# A minibinder against 7-carboxy-7-deazaguanine synthase

A glutamate on one helix of 7-carboxy-7-deazaguanine synthase is the most distinctive residue of this site, offering a binder both a charged tip to pair with and a short carbon stem to lean on. The target comes from Bacillota, and its sequence here may represent a single domain. The binder is a 68-residue miniprotein. All structures and binding effects described here are computed, and none is a laboratory measurement.

Target sequence: MPCQIAEIFSSVQGEGLLVGCRQIFIRLQGCNINCSFCDTPVNESGFCKIEQNPGQKDFRQLPNPLSAEEVAAAVHSYDLSIHHSISLTGGEPLLWTSFIKELIPFIKGTRHGIYLETNGTLPEALSEVIEFIDIIGMDIKLPSISGLTPFWEEHRCFLKVAKKKQVFVKVVVGEDTTKEEIEQAAGLISDYGKSLTMIIQPVSPTAGGIKSVSPGRALYLQQLALKILANVLIIPQTHKIMGQL

Starting binder sequence: MSELEKIEREMLAAAESEEQRREAREFIREAREKGPEEISPKLFGAMYKAFGGDIERFAEILRRLRRQ

Here is the predicted structure of the unmutated complex.
Amino acid sequence: MPCQIAEIFSSVQGEGLLVGCRQIFIRLQGCNINCSFCDTPVNESGFCKIEQNPGQKDFRQLPNPLSAEEVAAAVHSYDLSIHHSISLTGGEPLLWTSFIKELIPFIKGTRHGIYLETNGTLPEALSEVIEFIDIIGMDIKLPSISGLTPFWEEHRCFLKVAKKKQVFVKVVVGEDTTKEEIEQAAGLISDYGKSLTMIIQPVSPTAGGIKSVSPGRALYLQQLALKILANVLIIPQTHKIMGQL
Amino acid sequence: MSELEKIEREMLAAAESEEQRREAREFIREAREKGPEEISPKLFGAMYKAFGGDIERFAEILRRLRRQ
């Protein structure tokens, strides 16, 4: 089954535990939620953009939707052997489980396989594809910053499945993120292992009025999580500092 | 038999060097012996280049291999 693909490119991962790693990114379009802090570009052109030379922004285009074979062909335009992994990202990649199953057999050859970047709200979809995935970066969406109904039960079920693989949990925080939210997220993670890593990602300021997280607030939230979990890192979106895609 | 023989013929016709011809034959050998999902990734990259970086053309080869 074909899929709407926003872009395919090779660059440096700017978020989460794999920050600094070289990846091939495949950005699948569509999401099951609408977070207020989402900065995923909307691609309404009817074309997938494929960067020809990494960092040069010299995109060629293919008409969407793309087949798994077309995406695999585009991925092989890059040297897989120098890449840490292939990032399945989006929107929400888990909307496209049949497509993922068709694609992954033809895109083997990176150093650490397939990285899934997910909002962590679709545990049944994860169960369908988890045998094809090597590393999972899942979100826990905090209600105060996301503007959404809480997904605590979905995240809990998701992490239960995801723990079968290498997994870390990314939590976007803002200045108004509450003690209760952080403690609930850390507790949820701790139920599956105190050594599992939480990444606190301070929200990047936007023209739309989302404010920077003060240094004191960020450290306070980290301290609360560290009383529950062994591994809590603060990692901002580094690709925005560098001007990377 | 053989869709694989047709594909091999197309790959050899696209090849511009003896190295590319050897890679095309090896690609088909691996598809036959191991199945298309087990072909070495280096050979995928080599064949993409042999087809001139034509995504649509190489995608058609992959579809035909999958149907085997």

That glutamate is the target's Glu69, and in the starting model it forms a salt bridge with Arg66 on the binder's fourth helix. The binder's third helix lies against target His76 and Ser77, while a preceding loop reaches target Pro105 and Lys108. Each candidate carries one mutation and is compared with the parent sequence, meaning the best design up to that point. Mutations always refer to the binder.

Candidate 1. If Gly45→Arg is applied to the binder, predicted binding goes up. The glycine, in the third helix, has no side chain and only grazes target His76. Arginine extends to make a hydrogen bond with the backbone of target Ser77 and lies against Tyr78 and Asp79 in the adjoining loop. Some contacts lapse elsewhere: binder Pro41 leaves target Lys108, binder Phe44 leaves target Phe106, and binder Tyr48 leaves target His76. The new reach apparently outweighs these losses, perhaps helped by a positive charge near the aspartate and by arginine's greater preference for helices. This candidate becomes the parent sequence.

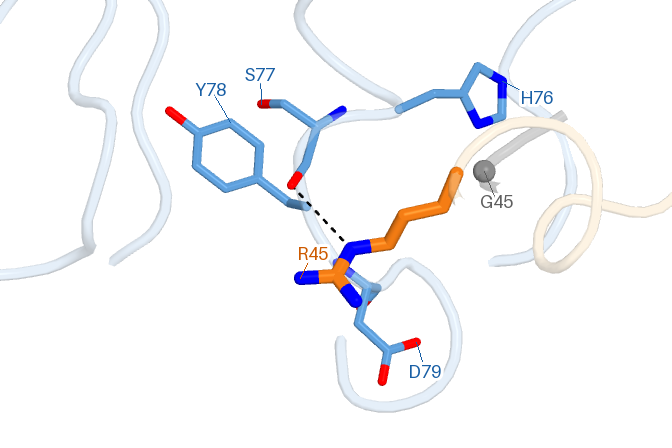
Gly45→Arg beside target His76, Ser77, Tyr78 and Asp79, with the old residue in gray, the new side chain in orange and the target's residues in blue. Here and below, any dashes link polar atoms that lie close in one sampled model; the text counts only contacts that most of the models share.

Candidate 2. Were the binder to take on Arg45→Lys, the expected result would be a loss of binding. Lysine keeps the positive charge, the hydrogen bond to the backbone of target Ser77, and the contacts with Tyr78 and Asp79, so the contacts alone do not explain the decline. One possibility is that arginine's broad, flat guanidinium group fits this loop better than lysine's compact amino group. The parent sequence retains Arg45.

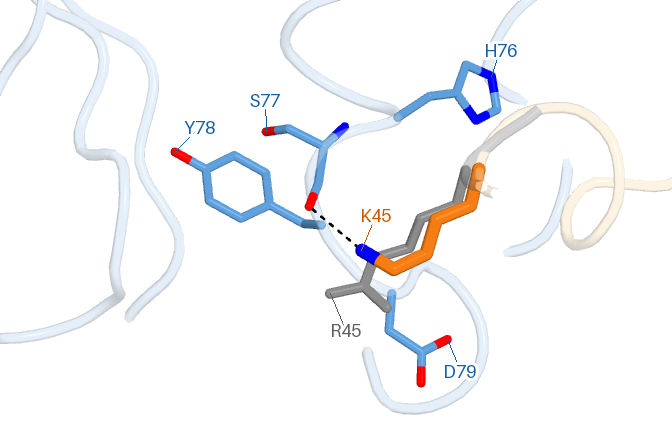
Arg45→Lys, shown with target His76, Ser77, Tyr78 and Asp79.

Candidate 3. After Glu38→Tyr, the modelled affinity for the target is much lower. The glutamate sits in a binder loop and forms a salt bridge with target Lys108. Tyrosine has no negative charge to offer the lysine and finds no lasting contact of its own. The neighbouring binder residue, Glu37, also loses its contact with target Phe106. The charge pair therefore seems to hold this loop against the target, and the mutation is discarded.

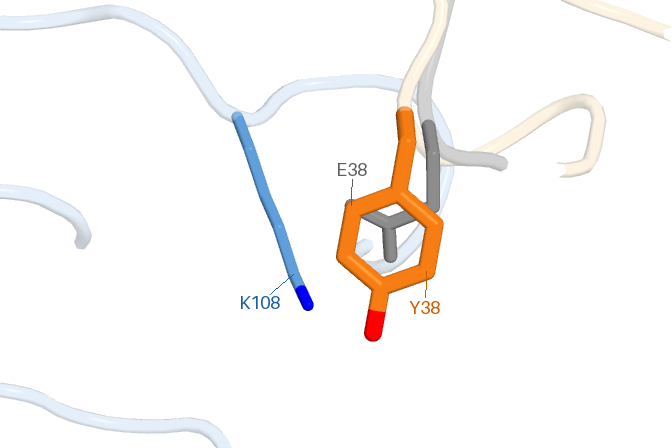
Glu38→Tyr, shown with target Lys108.

Candidate 4. Following Ile55→Thr, computed binding to the target is greatly reduced. Ile55, in the fourth helix, nestles between the target's strand residues Arg60 and Leu62 and its helix residues Glu70 and Ala74. Threonine is also branched, but smaller and polar. It keeps most of these neighbours, adds target Ala73, and replaces the packing against Arg60 with a hydrogen bond. Elsewhere, binder Arg45 gains a hydrogen bond to the backbone of target Tyr78 and binder Tyr48 touches target His76, but the backbone of binder Gly53 loses its hydrogen bond to Arg60. The likely reading is that new polar contacts cannot repay the loss of nonpolar bulk and of that backbone bond. Ile55 stays.

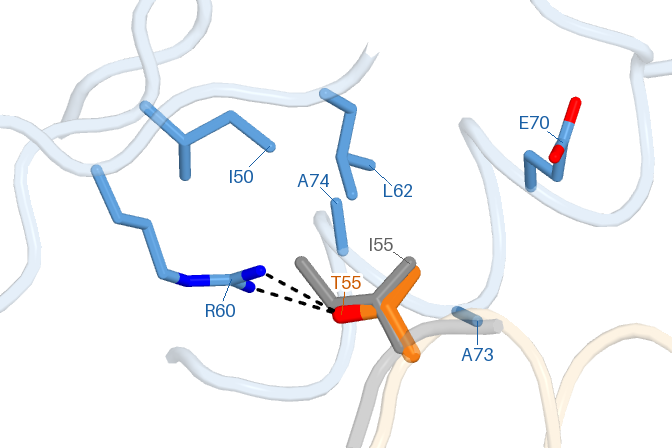
Ile55→Thr among target Ile50, Arg60, Leu62, Glu70, Ala73 and Ala74.

Candidate 5. If Arg45→Ala is applied, predicted binding drops steeply. The methyl group of alanine just brushes target His76, much as the original glycine does, and the hydrogen bond to target Ser77 disappears along with the contacts to Tyr78 and Asp79. Since alanine is an excellent helix former, the result suggests that arginine's value lies in what its side chain reaches more than in its support of the helix. The parent sequence is unchanged.

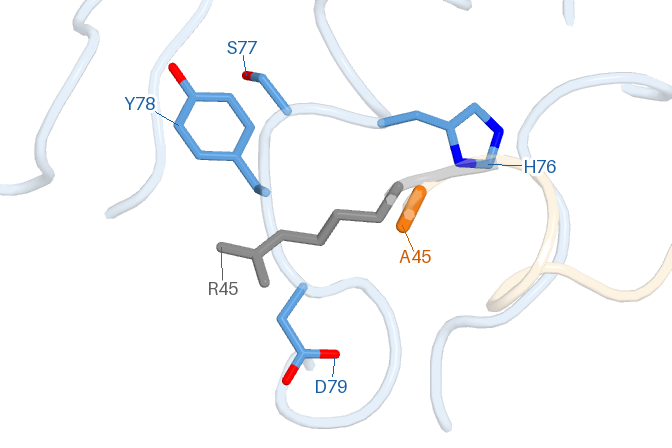
Arg45→Ala, shown with target His76, Ser77, Tyr78 and Asp79.

Candidate 6. Were the binder to adopt Leu62→Tyr, the predicted result would be a large loss of binding. This leucine, on the binder's fourth helix, rests against target Glu69. Tyrosine preserves that contact and extends to target Phe106, while binder Arg45 picks up a hydrogen bond to the backbone of target Tyr78. One helical turn from the mutation, however, binder Arg66 loses its hydrogen bond to the backbone of target Glu102. The larger ring may crowd the space from which the arginine works, so that an added aromatic contact comes at a net cost. The leucine is kept.

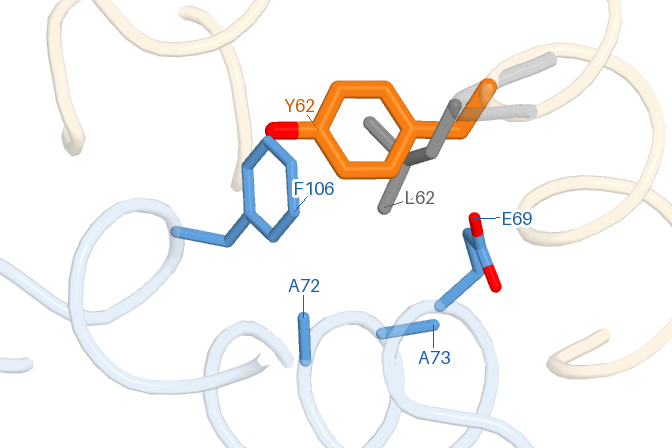
Leu62→Tyr beside target Glu69, Ala72, Ala73 and Phe106.

Candidate 7. After Pro41→Lys, the computed affinity is far lower. The proline lies early in the third helix and touches target Gly109. Lysine still touches Gly109 and also reaches target Ser81, and binder Arg45 again gains the hydrogen bond to the backbone of target Tyr78. With no contact lost, the cause is not evident from the contacts. Proline's rigidity may help set the start of the helix, or a positive charge may be unwelcome near target Lys108. The mutation is not carried forward.

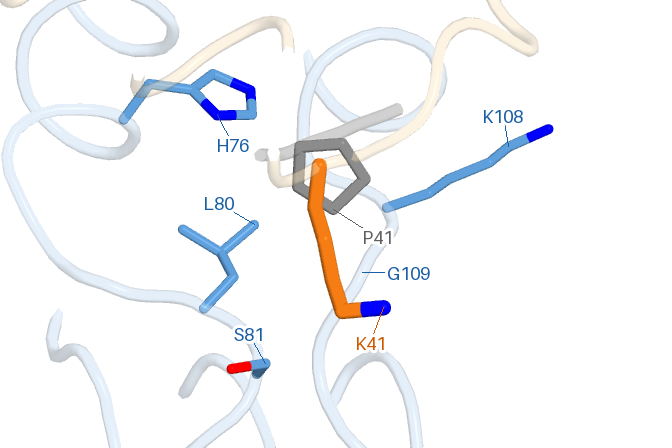
Pro41→Lys, shown with target His76, Leu80, Ser81, Lys108 and Gly109.

Candidate 8. Following Arg63→Met, modelled binding is essentially unaltered. Arg63, in the fourth helix, forms a hydrogen bond with target Ser67 and lies along Glu69. Methionine gives up the charge and the hydrogen bond, but its flexible chain still rests on Glu69. The bond to Ser67 thus appears to contribute little, as is common where water can take over a polar contact. With no clear gain, the parent sequence keeps its arginine.

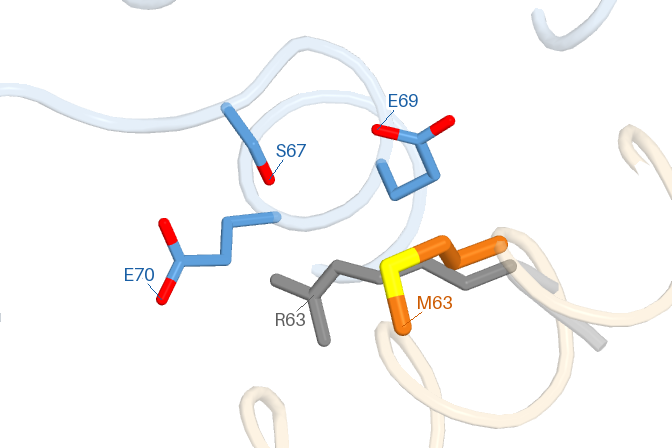
Arg63→Met beside target Ser67, Glu69 and Glu70.

Candidate 9. If Ala59→Val is applied, binding is predicted to fall sharply. The alanine, in the fourth helix, fits against target Glu69 and Glu70. With valine the complex cannot be modelled reliably, so there are no new contacts to interpret. The two helices plausibly approach so closely here that there is room for little more than a methyl group, and valine's branching also makes it less comfortable in a helix. Ala59 remains.

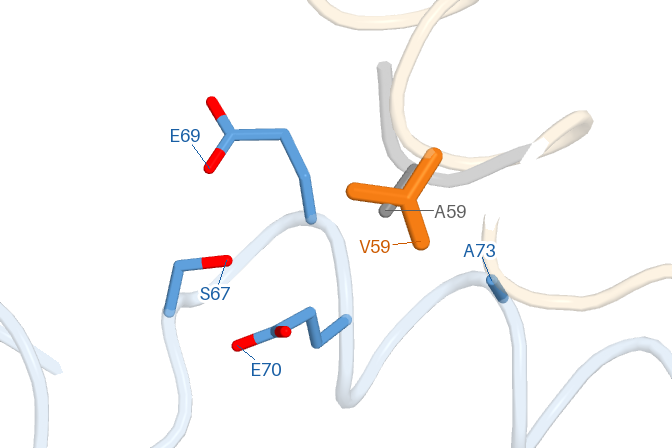
Ala59→Val laid onto the parent sequence's pose, with target Ser67, Glu69, Glu70 and Ala73.

Candidate 10. Were the binder to take on Ala59→Glu, the expected result would be a severe loss of binding. Alanine's contacts with target Glu69 and Glu70 again give way to a model with no trustworthy placement of the binder. Glutamate would bring a negative charge up against two acidic residues, which may add to the penalty. Because neutral valine also fares badly, limited space is the simpler inference covering both. The parent sequence stands.

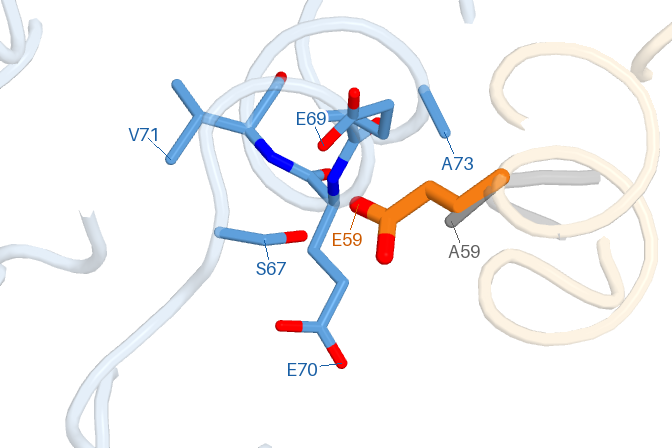
Ala59→Glu laid onto the parent sequence's pose, with target Ser67, Glu69, Glu70, Val71 and Ala73.

Candidate 11. After Phe44→Leu, the predicted affinity for the target is higher. In the parent sequence this phenylalanine, in the third helix, lies against target His76, having parted from Phe106 when Arg45 arrived. Leucine keeps the His76 contact with a smaller side chain, and on the fourth helix binder Leu62 now meets target Ala73. Removing the rigid ring may let the binder settle more closely onto the target's helix, and His76 does not seem to need an aromatic partner. This candidate, carrying Leu44 and Arg45, becomes the parent sequence.

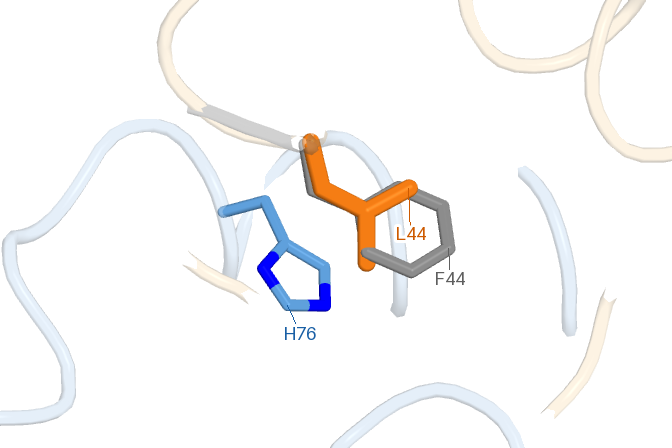
Phe44→Leu, shown with target His76.

Candidate 12. Following Ala50→Val, computed binding to the target is enhanced. Neither alanine nor valine at this position in the third helix makes a persistent contact with the target, so the interface offers no direct explanation. The added nonpolar bulk may improve packing within the binder and steady the helix that presents Leu44, Arg45 and Tyr48, although this is conjecture. Val50 joins the parent sequence.

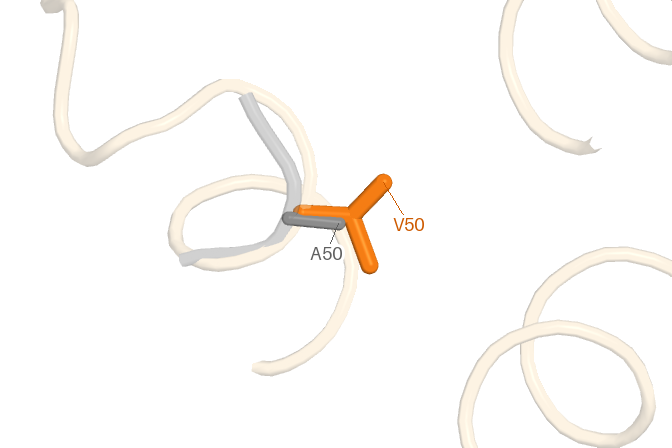
Ala50→Val, with no target residue near enough to be drawn.

Candidate 13. If Arg45→Tyr is applied, predicted binding goes down by a wide margin. Arginine bonds to the backbone of target Ser77 and lies against Tyr78 and Asp79, whereas the tyrosine variant yields no dependable model of the complex. Tyrosine is large and can donate a hydrogen bond, but it is stiff and uncharged. Taken with glycine, alanine and lysine, it suggests that this position needs length, flexibility and positive charge together, best supplied by arginine. Arg45 is retained.

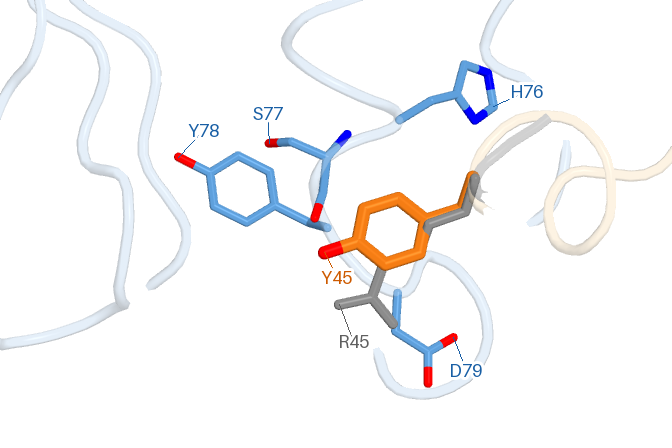
Arg45→Tyr laid onto the parent sequence's pose, with target His76, Ser77, Tyr78 and Asp79.

Candidate 14. Were the binder to adopt Glu37→Val, the modelled result would be weaker binding. The glutamate, in the binder's loop, rests on target Pro105 and Phe106. Valine might seem a natural match for these nonpolar neighbours, and it touches both, so the contacts leave the decline unexplained. Glutamate may better suit the shape of the loop, or its charge may be useful near target Lys108. The parent sequence keeps Glu37.

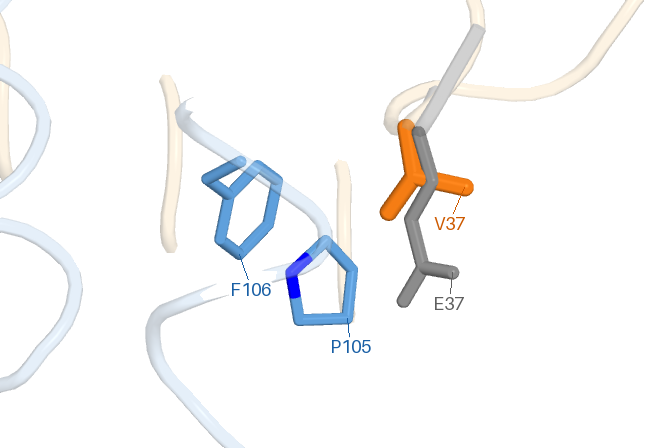
Glu37→Val beside target Pro105 and Phe106.

Candidate 15. After Arg63→Gln, the predicted affinity is about the same. Glutamine loses the hydrogen bond to target Ser67 and keeps the contact with Glu69, just as methionine does. Charged, nonpolar and neutral polar side chains thus perform alike here, which suggests that a chain long enough to lie on Glu69 is sufficient. The mutation is not adopted.

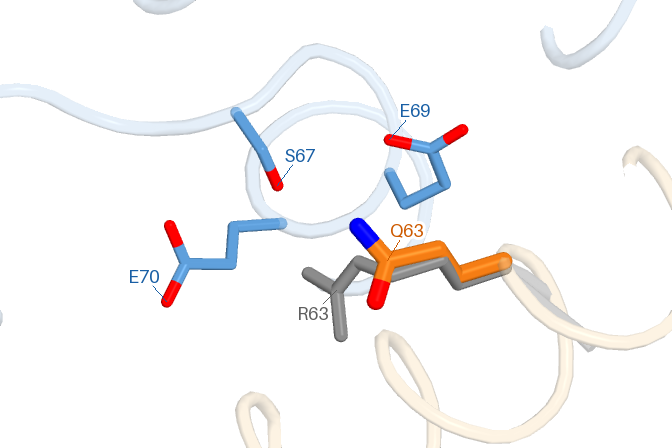
Arg63→Gln beside target Ser67, Glu69 and Glu70.

The best design overall is candidate 12, which combines Gly45→Arg, Phe44→Leu and Ala50→Val. It is predicted to bind far better than the starting design, and its interface is modelled with confidence.

Final binder sequence: MSELEKIEREMLAAAESEEQRREAREFIREAREKGPEEISPKLLRAMYKVFGGDIERFAEILRRLRRQ

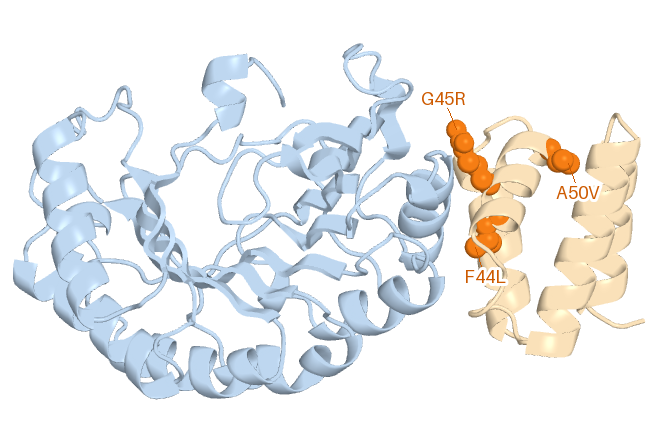
The whole final complex, with the target in pale blue, the binder in pale orange and the side chains that differ from the start as orange spheres.

Along the target's helix from Glu69 to Ser77, the predictions favor nonpolar side chains of carefully matched size. These are isoleucine at binder position 55, between that helix and the strand residues Arg60 and Leu62; alanine at 59, against target Glu69 and Glu70; leucine at 62, against target Glu69, Ala72 and Ala73; and leucine at 44, against target His76. Around this core they favor arginine at 45 for the target's Ser77 backbone and the loop that follows it, and glutamate at 38 for target Lys108. They also prefer glutamate at 37, proline at 41 and, away from the interface, valine at 50.

In the final model, binder Tyr48 and the backbone of Gly53 form hydrogen bonds with target Arg60, and binder Arg66 pairs with target Glu69 and bonds to the backbone of Glu102. None of these binder residues is mutated directly, but the loss of the Gly53 bond or of the bond to Glu102 accompanies a large predicted decline. Position 63 is tolerant, accepting methionine or glutamine with little change. The predictions argue against added bulk at 59, an aromatic ring at 38, 44, 45 or 62, a small polar residue at 55, and a short side chain at 45. On this surface, extra contacts appear to help only when they leave the close fit of the helices and the polar bonds around them intact.